Side-chain swaps in a minibinder against a bacterial HIT family protein

The target is a bacterial HIT family protein: MSNCVFCNISEESIINEYKHFFIIRDSSPVTSLHSLVIPKRHIVSYFECNKNEYEEIPLVLHTQKTELKLTDNSITGFNIGMNIGEDAGQTIFHFHIHIIPRRKGDIDNPRGGIRGVIPDKQKY

The starting binder is: SDEDLTLEQRAENVAKLRKGIKWAAEERVPKEEFMERFREKFSPSQLELASELFDVMKDYYDRHQ

Structure prediction before any mutation:
């Protein structure tokens, strides 16, 4: 997998390492400290995880939430998600979970959150 | 104080805490003893978050040892 950017993560980029996942900062962050949860094994989507990978995800997400709040106490919320398939906007075919910290006032009307993947449907 | 640190410096302190918690879980160091090592590095509110992180990581490592 020498051509996959997530298979060749430099040690300097690794924020945290778990048994089955790395954490890095997104190179094109949506908000400050936008992070990626990336399995060490090259799989394309969440649904290809093995049992041990599935079981570690809750620890990874909870730990990263707490660490981000320790790093920046202005963080008051998160959007956490994944893009699976080209039609959902997946561009790197190595599974990764986005953790996007949110802060008071970072947009005018955040109501709806992830509904904004279809922009006209975010507001309700 | 911790409030004057840059985000990079805070991230470095969090990384040290994470590594320390892993060590403490592997060596079965009591939480109170471990938290004393970090008392002067964090504000009271940060110590509450660090205590939460310890509990989450300890519980995971205890279940998967």
């Amino acid at each position: 997998m020498s051509n996959c950017v997530f298979c060749n993560i430099s040690e300097e980029s690794i924020i945290n390492e778990y048994k089955h996942f790395f954490i890095i900062r997104d190179s094109s962050p949506v908000t400050s400290l936008h992070s990626l949860v990336i399995p060490k094994r090259h799989i394309v989507s969440y649904f290809e995880c093995n049992k041990n990978e599935y079981e570690e995800i809750p620890l990874v997400l909870h730990t990263q939430k707490t660490e981000l709040k320790l790093t920046d106490n202005s963080i008051t919320g998160f959007n956490i998600g994944m893009n699976i398939g080209e039609d959902a906007g997946q561009t790197i075919f190595h599974f990764h979970i986005h953790i996007i910290p949110r802060r008071k006032g970072d947009i005018d009307n955040p109501r709806g959150g992830i509904r904004g993947v279809i922009p006209d449907k975010q507001k309700y | 104080s911790d409030e004057d640190l840059t985000l990079e410096q805070r991230a470095e302190n969090v990384a040290k805490l994470r590594k320390g918690i892993k060590w403490a879980a592997e060596e079965r160091v009591p939480k109170e003893e471990f938290m004393e090592r970090f008392r002067e590095k964090f504000s009271p509110s940060q110590l509450e978050l660090a205590s939460e992180l310890f509990d989450v990581m300890k519980d995971y490592y205890d279940r998967h040892q």

All structures and outcomes here are computed predictions, and none is a laboratory measurement.

1. R18->Y is predicted to impair binding. In the binder's first helix, R18 forms a salt bridge with target E67 and hydrogen bonds with target N16 and the backbone of I15. Tyrosine trades these for packing against target Y18 and T63. A neutral ring probably cannot replace a charged group that donates several hydrogen bonds. The starting binder remains the working design.

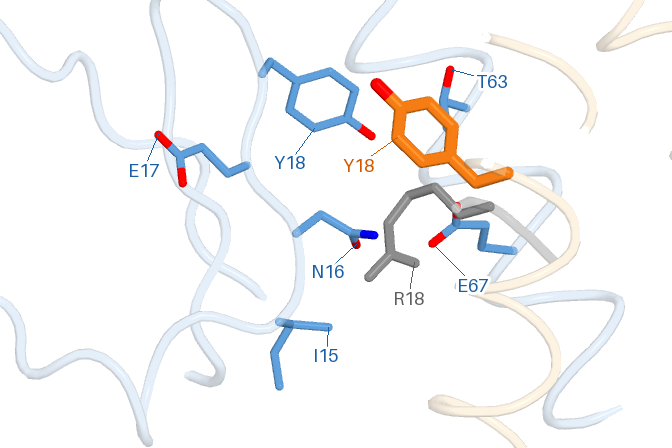
R18->Y near target I15, N16, Y18, T63 and E67, with the old side chain gray, the new one orange and target residues blue. Only one of the repeated predictions is pictured each time, with dashes for its possible hydrogen bonds; the text goes by what most predictions agree on, which may be fewer bonds.

2. The mutant V14->F/R18->S/L53->F scores below the working design. Binder F14 gains target T63 and T66 but leaves L70, while F53, in the third helix, adds target H62. Serine is too short to maintain the contacts of binder R18. Their loss may outweigh the extra aromatic packing, although the three effects cannot be separated.

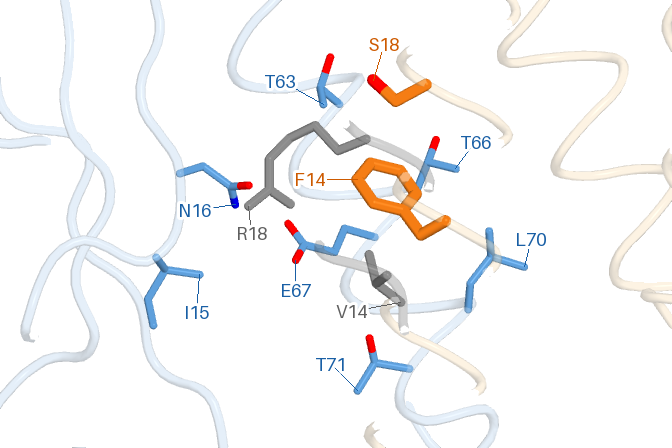
V14->F and R18->S with target I15, N16, T63, T66, E67 and L70.

3. E27->Q/K41->N/E52->D is predicted to be tolerated, with no real change in rank. Binder positions 27 and 41 make no lasting target contact before or after. In the third helix, E52 hydrogen bonds to target H62 and T66 and pairs with K65, and the shorter aspartate loses all of this. These polar links therefore seem dispensable here. The working design is unchanged.

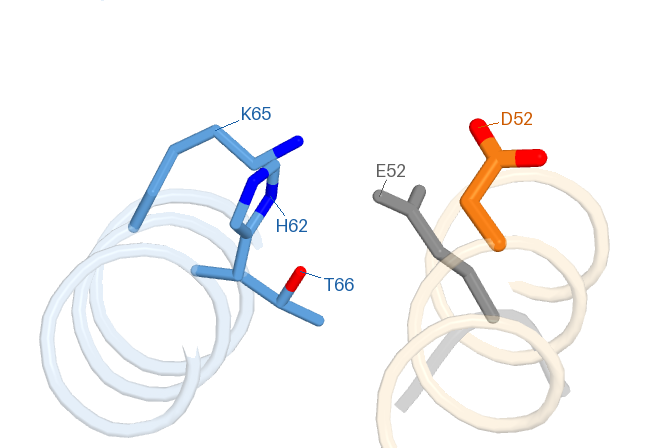
E52->D with target H62, K65 and T66.

4. R10->L/E52->H ranks lower. Leucine only grazes target T71, against which binder R10 rested, and binder L7 also loses that threonine. Histidine keeps a hydrogen bond to target H62 but gives up T66 and K65. Since aspartate shed those links without penalty, the looser hold on target T71 is a plausible cause, though unproven.

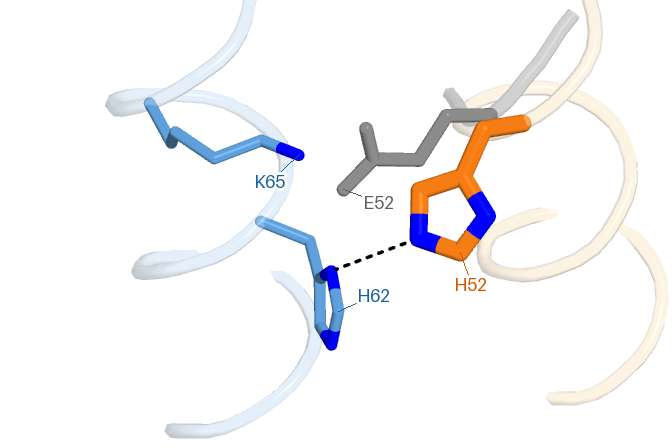
E52->H with target H62 and K65, the old binder overlaid on the new pose.

5. E36->A/Y60->W is predicted to be advantageous and becomes the working design. Binder position 36, in the second helix, stays clear of the target. Late in the third helix, tryptophan keeps the tyrosine's contacts with target E56 and L59 and extends to E55. Binder F42 now meets target L70, and binder Q46 hydrogen bonds to that leucine's backbone. The broader ring may help, but neither swap is tested alone.

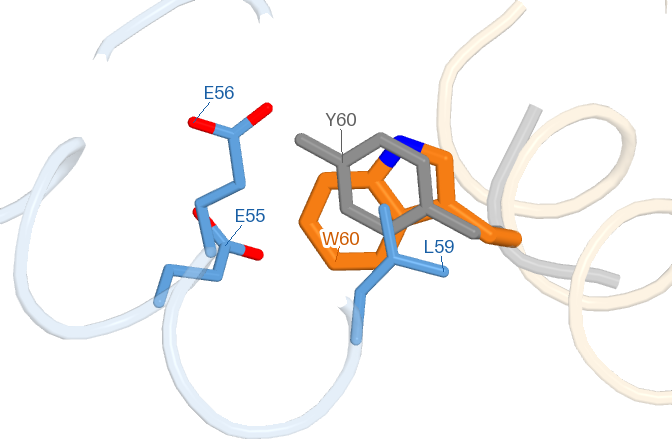
Y60->W with target E55, E56 and L59.

6. R18->E/L49->E is predicted to be severely damaging. Binder E18 still hydrogen bonds to target N16, but puts a negative charge beside target E67, where there was a salt bridge. In the third helix, E49 pairs with target K65 and K69 but loses the leucine's contact with T66. Binder F42 and Q46 also lose links to target L70. Repulsion and poorer nonpolar packing probably outweigh the new ion pairs.

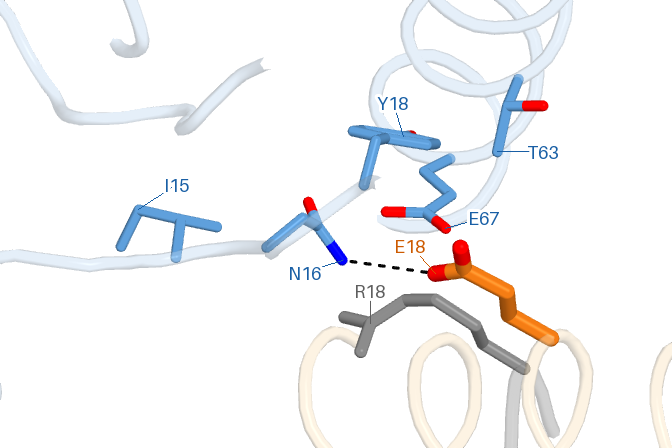
R18->E with target I15, N16, Y18, T63 and E67.

7. L7->F/A11->L/L53->A scores far below the working design. Early in the first helix, F7 keeps target L33 and T71 but loses D72, while L11 settles against target T71. Binder L53 spanned target T63, T66 and E67, whereas alanine reaches only T66. A gap in the middle of the interface is a likely cost, though the added bulk near target T71 could also contribute.

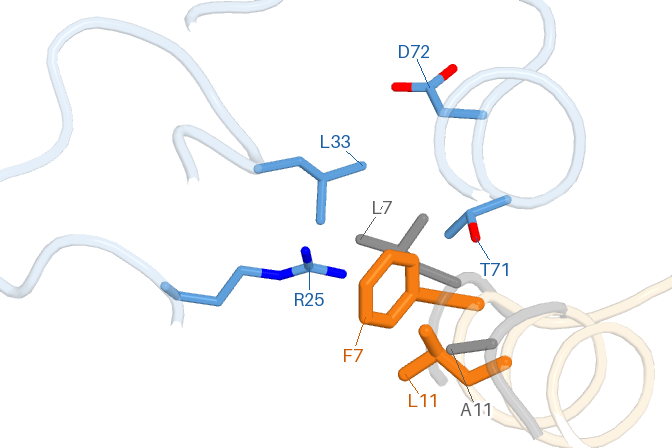
L7->F and A11->L with target R25, L33, T71 and D72.

8. H64->N is predicted to weaken binding. In the binder's tail, H64 hydrogen bonds to target E55. The shorter asparagine makes no sustained contact, and binder W60 loses target E55 too. In this design, histidine appears to help secure the end of the interface.

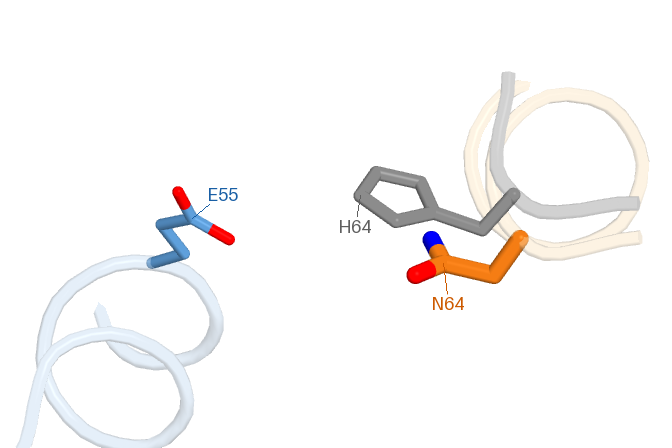
H64->N with target E55.

9. R10->Y/L49->F ranks much lower. Tyrosine rests on target T71 as arginine did, and phenylalanine keeps target K69 and L70 but loses T66. Binder S45 and Q46 gain target N73, while binder L7, Q46 and L53 lose target T71, L70 and T63, respectively. The rigid rings may disturb the fit of both helices, but the contacts do not clearly explain so large a drop.

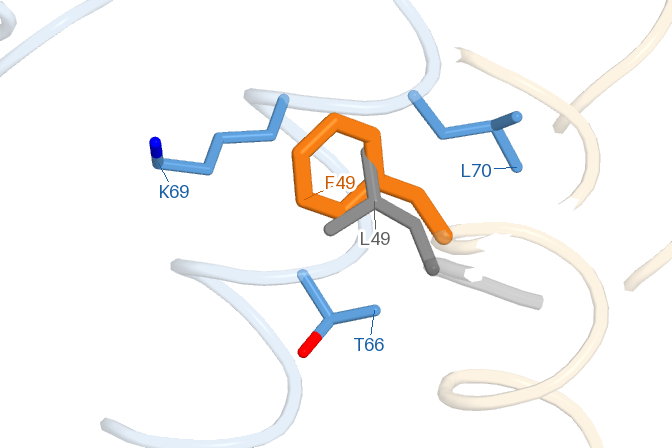
L49->F with target T66, K69 and L70.

10. L7->P/A50->I/W60->Y is predicted to improve binding and is carried forward as the working design. Proline gives up the leucine's contacts with target L33, T71 and D72. Isoleucine, in the third helix, only brushes target T66 and L70, and the restored tyrosine covers target E55, E56 and L59 just as tryptophan did. Binder L53 gains target H62, but binder R18 loses its hydrogen bond to target N16. The contacts leave the gain unexplained, though evidently neither L7 nor W60 of the binder is essential.

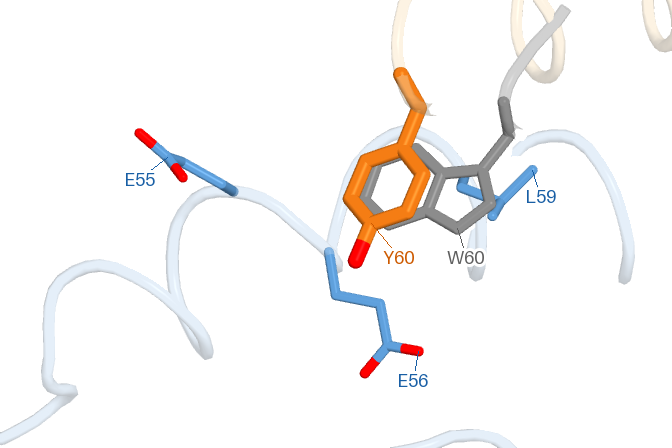
W60->Y with target E55, E56 and L59.

11. For I50->V/H64->N, the prediction is heavily impaired binding. Valine loses the light touch on target T66, and asparagine again gives up target E55. Binder R18 also exchanges its hydrogen bond to the backbone of target I15 for one to N16. The lost histidine may account for part of the fall, and the smaller side chain at position 50 may add to it.

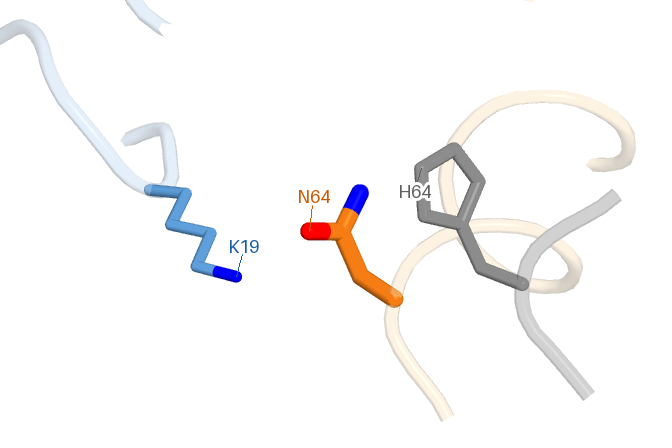
H64->N with target K19, the old binder overlaid on the new pose.

12. I50->M/H64->Y scores below the working design. Methionine packs against target L70, as does binder L49, while binder F42 and Q46 lose that contact. Tyrosine lies against target K19 and E56 in place of the histidine's hydrogen bond to E55. The larger side chains seem to redistribute contacts without improving the fit.

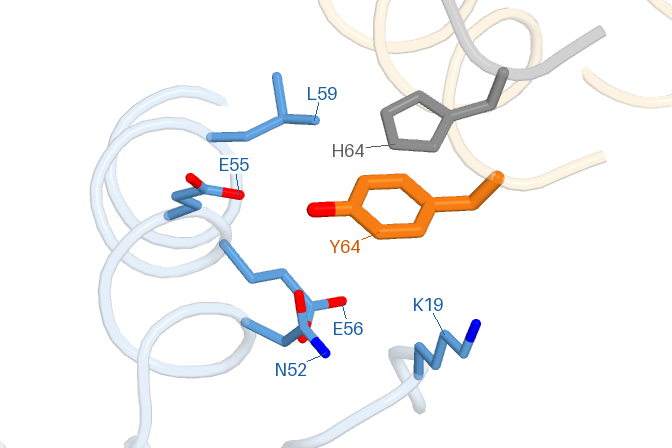
H64->Y with target K19, N52, E55, E56 and L59, the old binder overlaid on the new pose.

13. V56->P is predicted to be damaging. Valine sits within the binder's third helix, against target L59 and H62. Proline contacts target T63 instead, the binder shifts on the target, and binder L53 loses target H62. Lacking a backbone NH, proline probably distorts the helix that supplies much of the interface.

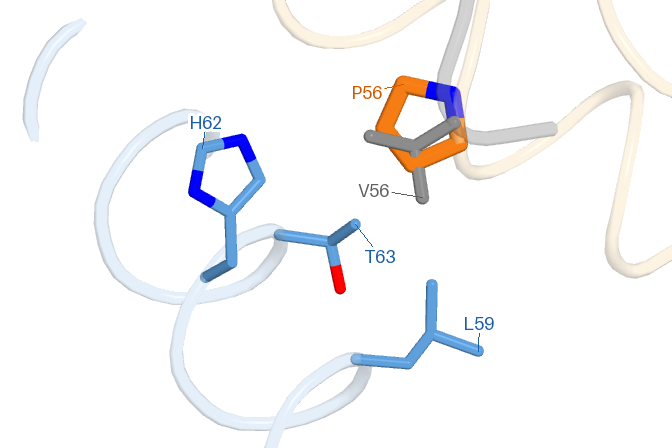
V56->P with target L59, H62 and T63, the old binder overlaid on the new pose.

14. A24->Y ranks higher and joins the working design. Neither alanine nor tyrosine at this first-helix position makes a persistent target contact. However, binder L17 now packs against target T66 and L70, and binder M57 against target L59. The benefit appears indirect, perhaps because the ring adjusts how the binder's helices sit together and present their nonpolar side chains.

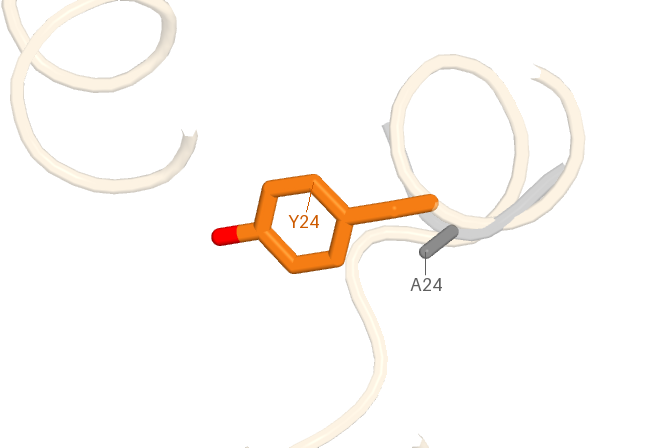
A24->Y, with no target residue close enough to be drawn.

15. M57->I is predicted to be tolerated, ranking about level, and is not retained. The branched isoleucine hardly reaches target L59, which the longer methionine packed against. Binder V56 also loses that leucine, but binder Y61 picks it up, possibly compensating. The salt bridge from binder E52 to target K65 disappears, again without evident cost.

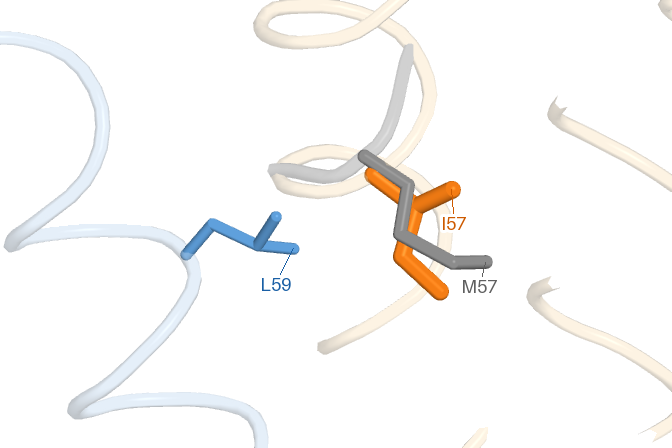
M57->I with target L59.

16. S45->R/H64->N scores about the same as the working design, which stays in place. Binder position 45, early in the third helix, has no regular target contact with either side chain. Asparagine loses the hydrogen bond to target E55 and only skims that residue. Unlike the earlier mutants carrying N64, this one pays no clear price, so the histidine's value seems to depend on the rest of the binder.

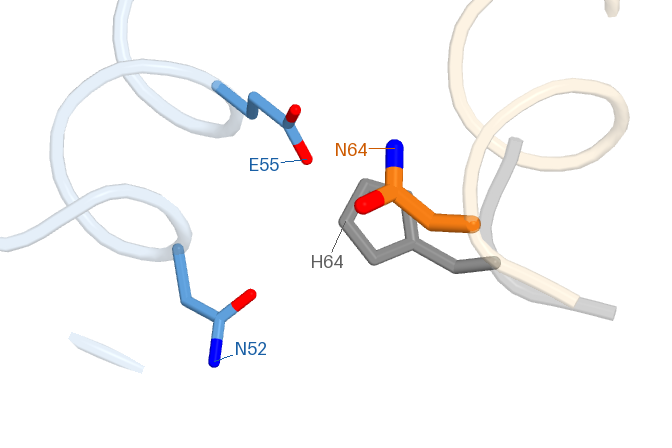
H64->N with target N52 and E55.

17. P44->E/S45->R/H64->N leaves predicted binding essentially unchanged and is not adopted. Binder position 44 remains away from the target, R45 comes near the like charge of target K69, and N64 lightly touches target N52 and E55. Neither the possible repulsion nor the missing hydrogen bond has a clear net effect, perhaps because both lie at the margins of the interface.

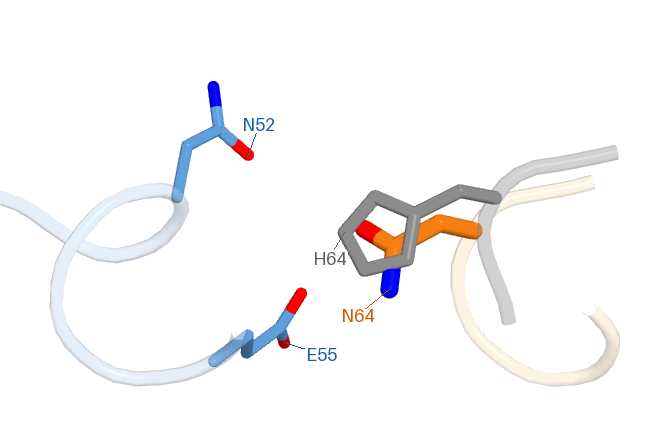
H64->N beside target N52 and E55.

The best design overall is mutant 14, which ranks far above the starting binder and has a confidently predicted interface. It carries L7->P/A24->Y/E36->A/A50->I, with tyrosine restored at position 60.

Its sequence is: SDEDLTPEQRAENVAKLRKGIKWYAEERVPKEEFMARFREKFSPSQLELISELFDVMKDYYDRHQ

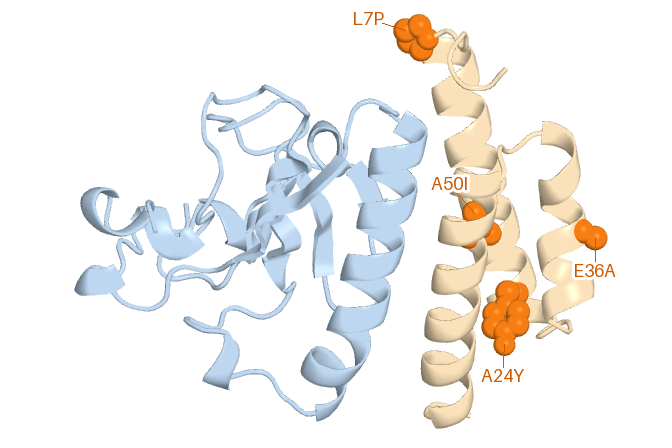
The final complex, with the target pale blue, the binder pale orange and side chains that differ from the start as orange spheres.

The predictions favor a binder that lays mostly nonpolar side chains along the target helix running from E55 to T71. Binder V14, L17, F42 and Q46 gather around target L70, with R10 on target T71 and L49 on target K69. Binder L53 covers target H62, T63 and T66, while V56, M57 and an aromatic residue at 60 cover target L59. The best-supported polar choice is binder R18, whose long, positive side chain pairs with target E67 and reaches the backbone of I15. Binder H64 helps at target E55 in some backgrounds, whereas the salt bridge from binder E52 appears optional. Away from the contact surface, tyrosine at binder position 24 is favored, probably for its support of the interface.

The predictions disfavor replacing binder R18, especially with a negative charge facing target E67, and placing proline at binder position 56. They also argue for keeping leucine at binder positions 49 and 53 and isoleucine at 50, although that evidence comes only from combined swaps.